# Side-chain replacements in a nanobody against polyketide cyclase/dehydrase

Target, polyketide cyclase/dehydrase: MALAKVSKEFPVAPDRVWTVLTDPHRFEQWLTVHTKWKELPPAQLSAGATMTEVLSIMGMANTITFTVVDYDAPNTTKFSGTGMAGAQISFTLTVTPQGDNNSLVTIDAEFISQMMVGAIGGAIERASTRELDASLTKLAGLLA

Starting nanobody, numbered sequentially along the chain: EVQLVESGGGLVQAGGSLRLSCVASGITVEKAMLAWYRQPPGNERDWVATILLGLTSYADSVKGRFTVSRDNAKNTLYLQMNSLEPEDTATYYCWDYSNDIWGQGTLVTVSS

Folding the sequences together gives this model.
């Protein structure tokens, strides 16, 4: 198991952050682990929607079909999917208001596979944390 | 085209040793996340070991007996199997995570 959780405060209203953060067509502009969509997701997400994405961490690509398992706009959404060889992957995106013009954005990533234990799991956790931190920095630039 | 070719399997007595090889083409073993799996007769494939950037992980059933290594110049992954037991009898496969490519497998038979 590998777990990565990152947070960043944005001097941006929560609704504006939510609109950009949860638009899958914008992932290529800020989400560093995103490589491409194999099937473009719907413009507006809802629970039960599916999408097929190629992710890359540490140069390792994996194709995952995600299902939106929770969609609570404008607060949080969760995607879950199964990658190659039964690897299970989920992302939770959360916007927490910090006043009218300030937001805390949190990304939780979870990777579950027999192969991702011990030292391998630790390396994936560190790399994912670094990638998601960089992604939040890019998102902040996009919203500025 | 990514290809993985296993070799080195054979018949060995319990307590013995074998080294399996997995020769890769179309990927660079040094940068790949690669794994060994095994399929005992009549059973599902079981994870054995993984290597990523010099880091290794092992299934509990093989810890201390099996060692994964690689030779980057030969673009080859190895599985050194020591203290073999009859329950280690299986077809052994190498697998590339990123491309979801399996080799054809190499049969290891451990006799008492």

All structures and effects on binding described here come from computational prediction, not from measurement.

## Step 1: L55I

Leu55, in the binder's CDR2, rests against Ala119 in a target helix. Replacing it with isoleucine reduces predicted binding, and the starting design remains the baseline. The variant has no reliably modelled binding position. The two residues are isomers, so shape is the likely cause: isoleucine branches closer to the backbone.

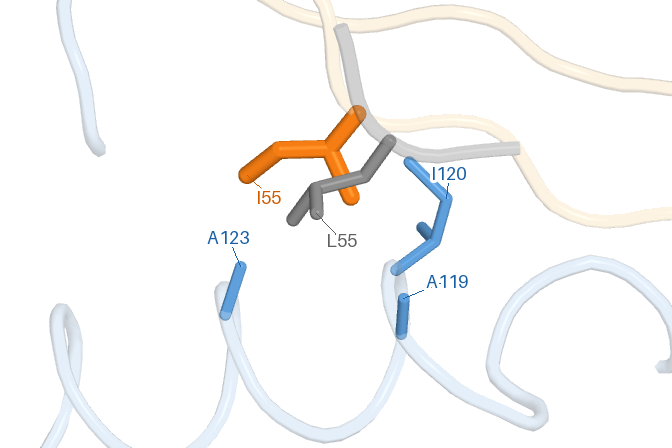
L55I beside target Ala119, Ile120 and Ala123, with the old side chain gray, the new one orange and target residues blue. Here and below, any dashes link polar atoms that lie close in one sampled model; the discussion ignores those that don't recur across predictions.

## Step 2: Y97F

Tyr97 in CDR3 contacts target Met60, Asn62, Met115 and Met116 and hydrogen-bonds to Asn62. With phenylalanine, predicted binding is essentially unchanged, so the baseline stands. The hydrogen bond disappears while the packing persists, suggesting that the ring matters more than its hydroxyl.

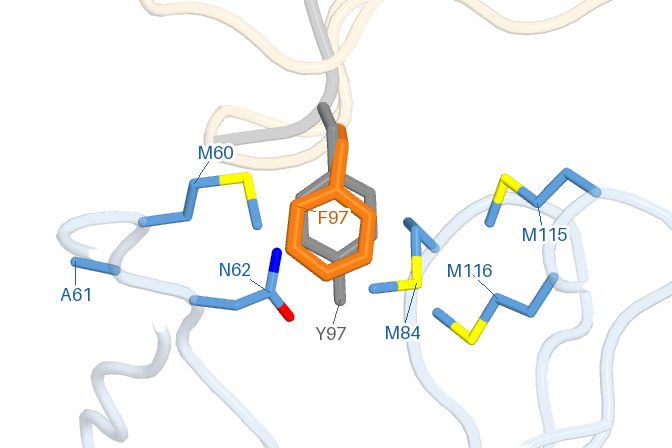
Y97F among target Met60, Asn62, Met115 and Met116.

## Step 3: W95Q

Glutamine replaces CDR3 Trp95, which lies against target Met84, Ala85 and Met115. Predicted affinity rises, and W95Q enters the baseline.

Gln95 only grazes Ala85 and Met115. However, binder Tyr97 now reaches target Met84 and Ala87, while binder Leu52 loses target Met60. Removing the bulky indole may let the neighboring ring settle more fully against the target.

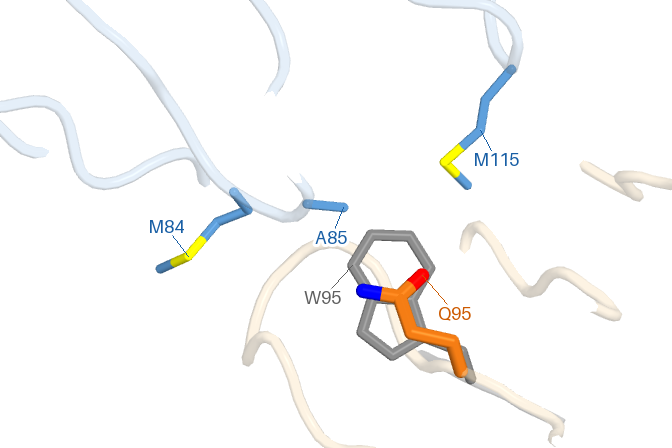
W95Q near target Met84, Ala85 and Met115.

## Step 4: I51T, Y97F and S98T

Binder Ile51 brushes target Ile120, and Ser98 contacts target Ala61 and hydrogen-bonds to its backbone. Both become threonine. Phenylalanine replaces Tyr97, which bonds to target Asn62 and spans Met60, Met84, Ala85, Ala87, Met115 and Met116.

The combination is computed to be strongly unfavorable and is dropped. No dependable complex emerges. Since Y97F alone was tolerated earlier, suspicion falls on the threonines, though neither is tested separately.

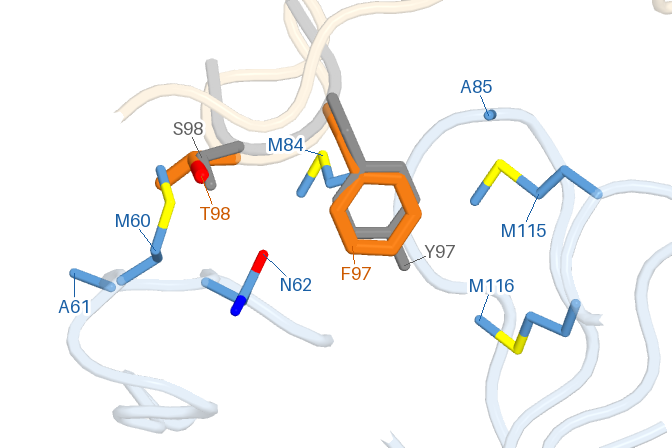
Y97F and S98T near target Met60, Ala61, Asn62 and Met115.

## Step 5: S57T

Ser57 in CDR2 hydrogen-bonds to the backbone of target Val117. The threonine variant ranks about level with the baseline and is not kept. Thr57 exchanges that bond for packing against Val117 and Ile120, apparently an even trade. Contact with target Met60 also passes from binder Tyr97 to Leu52.

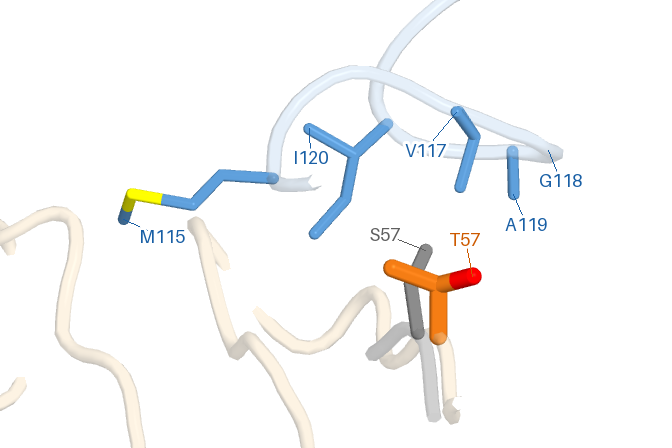
S57T beside target Val117 and Ile120.

## Step 6: M33V, T50L and Y97V

Valine replaces both CDR1 Met33, which touches target Met60, Met115 and Met116, and Tyr97, with its broad contact around target Asn62 and Met115. Leucine replaces CDR2 Thr50, which touches target Ile120.

Predicted affinity falls sharply, and the baseline is retained. The model cannot place this binder with confidence. Shortening two side chains that meet the target's methionines could leave gaps, but this step cannot apportion the loss.

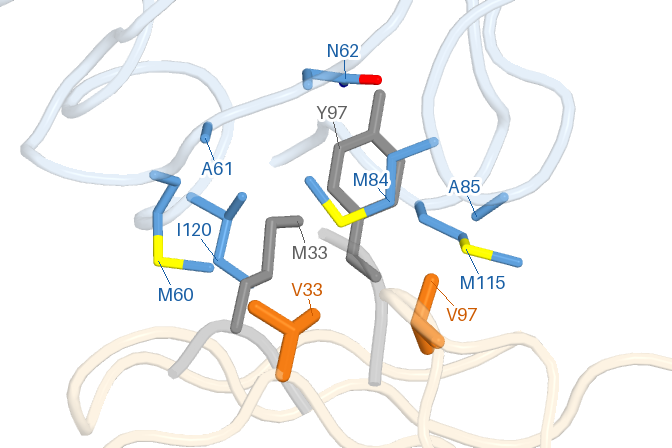
Y97V and M33V near target Met60, Asn62, Met115 and Ile120.

## Step 7: T50I

Binder Thr50, in contact with target Ile120, becomes isoleucine. This variant is predicted to bind much worse and is set aside. Its placement is too uncertain to yield contacts. Isoleucine keeps threonine's branching but is larger and lacks the hydroxyl, and either difference could matter.

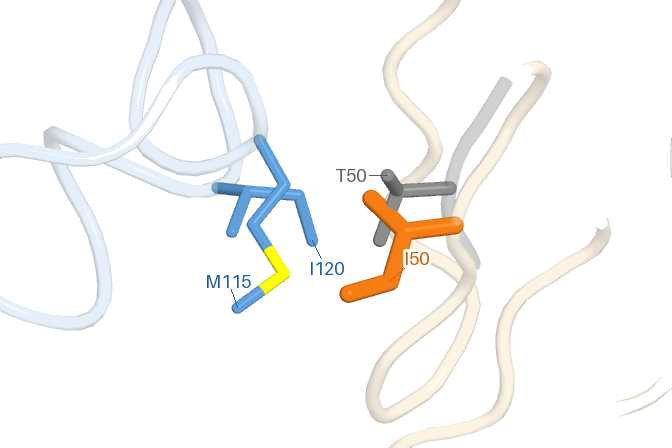
T50I beside target Met115 and Ile120.

## Step 8: T50L

Leucine now replaces Thr50 alone, at the same contact with target Ile120. Predicted binding is greatly reduced, so threonine stays. Again no convincing complex forms. Two differently shaped hydrophobic residues fare alike, suggesting a need for something small or polar. T50L could also account by itself for the loss in step 6.

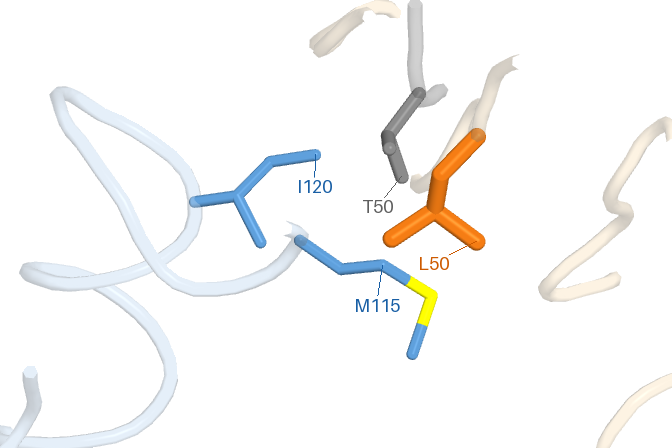
T50L beside target Met115 and Ile120.

## Step 9: S57E

Glutamate replaces binder Ser57, the hydrogen-bond partner of the target's Val117 backbone. Predicted binding is improved, and S57E joins W95Q in the baseline.

Glu57 lies along target Val117, Gly118 and Ile120 and hydrogen-bonds to the backbone of Ala119. Here a loop leads into a helix. Exposed backbone NH groups at the start of a helix suit a carboxylate, which probably explains the gain.

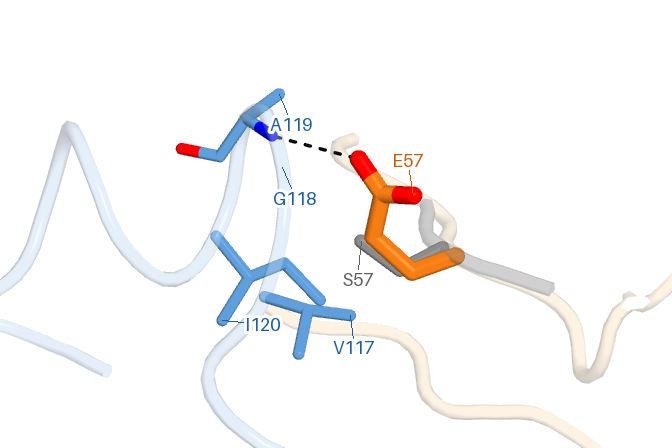
S57E beside target Val117, Gly118, Ala119 and Ile120.

## Step 10: L53R, G54T and N99H

Binder Leu53, which lightly touches target Met58, becomes arginine. Gly54 and Asn99, neither in lasting contact with the target, become threonine and histidine. Predicted affinity holds roughly steady, and none is adopted.

Arg53 packs against Met58 and bonds to its backbone, while Thr54 and His99 remain uninvolved. Binder Ala35 and Tyr37 lose target Met115, perhaps offsetting the new bond.

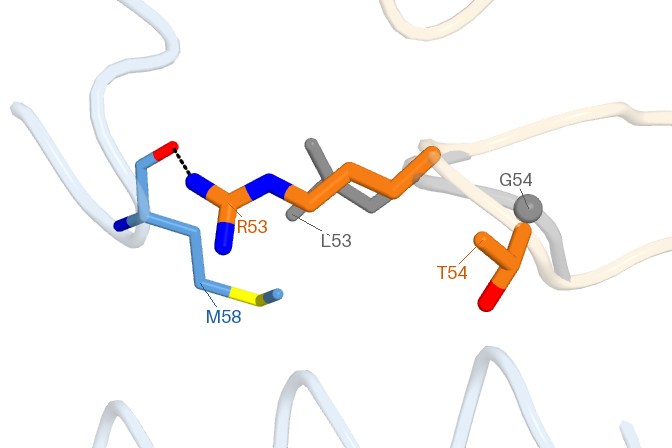
L53R and G54T near target Met58.

## Step 11: Y97S

Serine replaces binder Tyr97, which bonds to target Asn62 and also covers Met84, Ala85, Ala87, Met115 and Met116. The variant ranks far lower, leaving the baseline in place.

Ser97 contacts only Ala85, with a hydrogen bond between their backbones. Binder Met33 loses target Met116, Ala35 loses Met115, and Ser98 loses its bond to Ala61. The ring appears to support the surrounding interface as well as its own contacts.

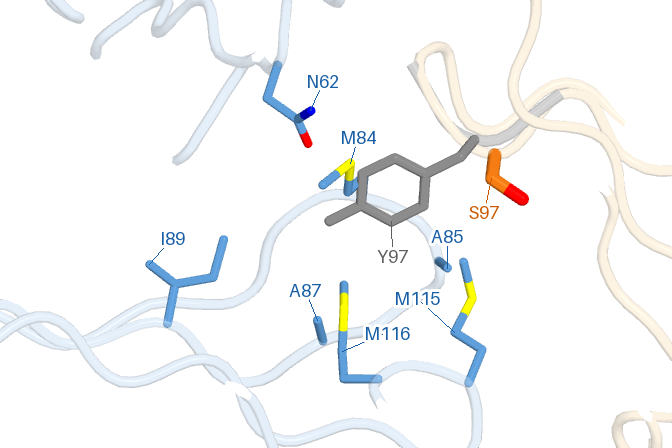
Y97S among target Asn62, Met84, Ala85, Ala87, Met115 and Met116.

## Step 12: N99H

Asn99 in CDR3, which has no persistent target partner, becomes histidine. The replacement is computed to be neutral and is not retained. His99 also finds no partner, consistent with the lack of effect.

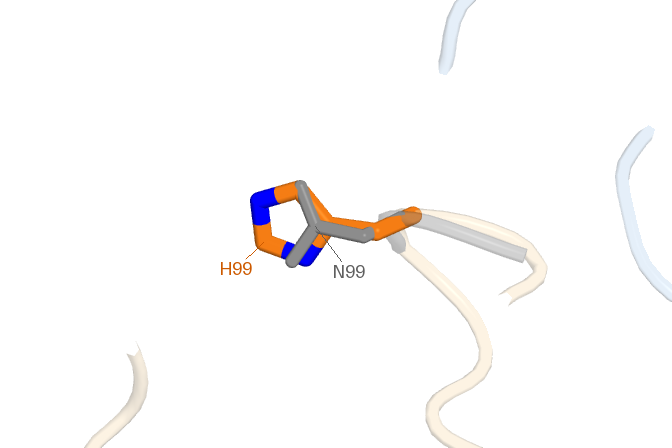
N99H, with no target residue near enough to draw.

## Step 13: E57D

Aspartate replaces binder Glu57, which contacts target Val117, Gly118 and Ile120 and bonds to the Ala119 backbone. Predicted binding is about the same, and glutamate stays. Asp57 keeps these interactions and adds packing on Ala119 and a bond to the Ile120 backbone. Either carboxylate seems able to cap the helix.

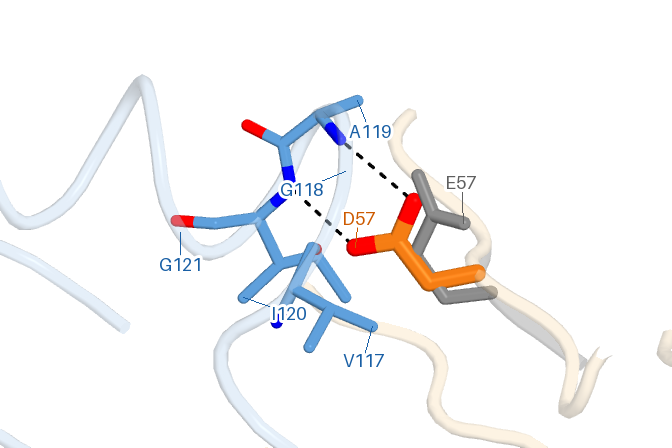
E57D beside target Val117 through Gly121.

## Step 14: G54T, Y97F and N99H

Binder Gly54 and Asn99, both without stable target contacts, become threonine and histidine. Phenylalanine replaces Tyr97, which bonds to target Asn62 and reaches Met84, Ala85, Ala87, Met115 and Met116. Predicted affinity rises markedly, and all three enter the baseline.

Phe97 packs against target Asn62, Ala87, Met115 and Met116 and hydrogen-bonds to Asn62 through its own backbone. His99 skims target Met84 and Ala85, while Thr54 still has no steady partner. Binder Met33 gains target Ile124, Gln95 closes on Ala85, and Thr50 bonds to the Met115 backbone.

Each replacement has appeared before in a variant with no predicted gain, although Y97F was tested alone only in the starting design. The benefit may come from the combination, or from this background, reseating the binder. No single replacement can be credited.

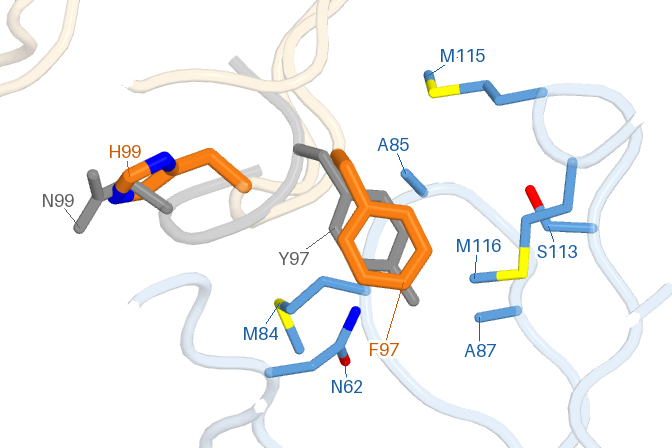
Y97F and N99H near target Asn62, Met84, Ala85, Ala87, Met115 and Met116.

## Step 15: S98F

Binder Ser98, hydrogen-bonded to the backbone of target Ala61, becomes phenylalanine. The variant is predicted to bind far worse and is discarded.

Phe98 gives up that bond and lies against target Ile57 and Met60. Binder Phe97 gains target Met84 and Trp102 gains Ala85, but Met33 loses Ile124, Ala35 loses Met115, and Thr50 loses its backbone bond. The large ring probably shifts the binder away from more valuable contacts.

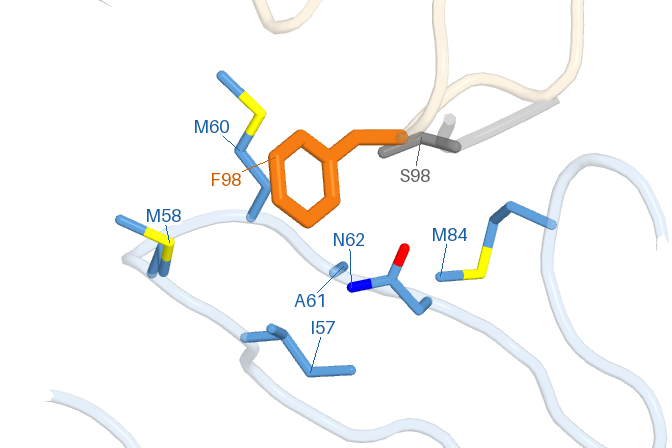
S98F near target Ile57, Met60 and Ala61.

## Step 16: T28D

Aspartate replaces CDR1 Thr28, which has no sustained contact with the target. Predicted binding is effectively unchanged, as is the baseline. Asp28 likewise lies outside the interface, where its charge probably has little influence.

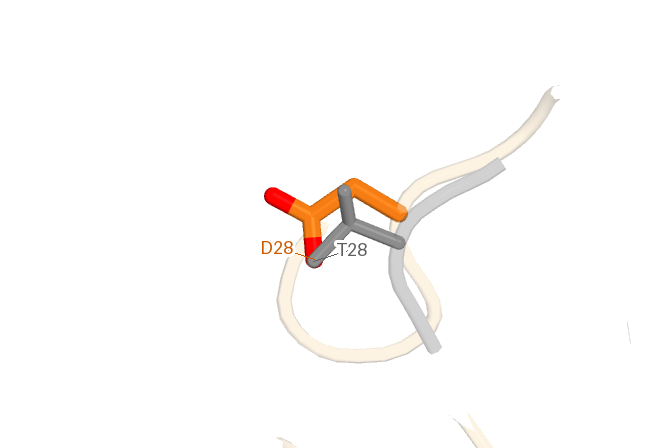
T28D, with no target residue close enough to show.

## Step 17: E57D

Aspartate is tried in the current baseline at binder Glu57, which still lies along target Val117, Gly118 and Ile120 and bonds to Ala119. The two rank about equally, so glutamate is retained. Asp57 again bonds to the backbones of both Ala119 and Ile120, suggesting that the acidic group matters more than chain length.

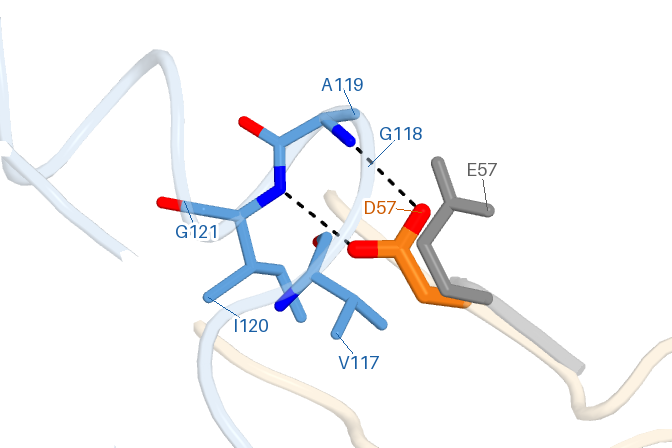
E57D near target Val117, Gly118, Ala119 and Ile120.

## The resulting design

The best design overall carries G54T, S57E, W95Q, Y97F and N99H. It is predicted to bind far better than the starting nanobody, with a confidently modelled interface.

Final sequence: EVQLVESGGGLVQAGGSLRLSCVASGITVEKAMLAWYRQPPGNERDWVATILLTLTEYADSVKGRFTVSRDNAKNTLYLQMNSLEPEDTATYYCQDFSHDIWGQGTLVTVSS

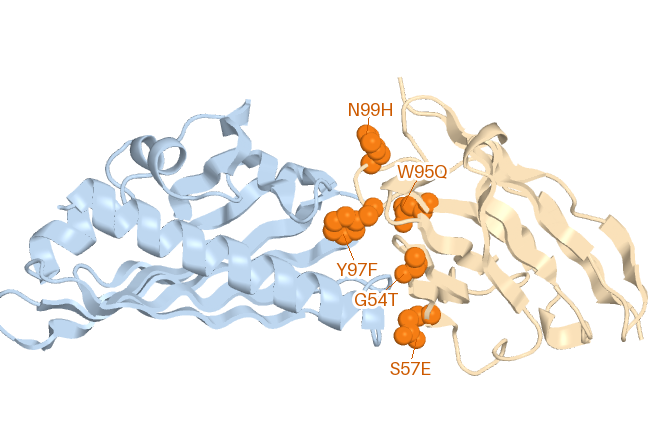
The final complex, with the target pale blue, the binder pale orange and side chains that differ from the start as orange spheres.

## What this target wants from a binder

The predictions favor close packing around the target's Gln114–Val117 loop and nearby Ile120. Binder Met33, Ala35, Thr50, Gln95 and Phe97 surround target Met115, framework Tyr37 and Trp47 meet Gln114, and Leu52 and Leu55 lie against the helix at Ile120.

They favor an aromatic ring at binder position 97, with glutamine over tryptophan nearby at 95. Polar side chains appear most useful where they reach the target's backbone: an acid at 57 for the helix start at Ala119, threonine at 50 for Met115, and serine at 98 for Ala61. Thr54 and His99 are supported only in combination with Phe97.

The predictions disfavor larger hydrophobic residues at 50 and 98, loss of the ring at 97, and isoleucine in place of Leu55. Although this surface is rich in methionine, the models prefer a snug fit with well-placed backbone hydrogen bonds to added hydrophobic bulk.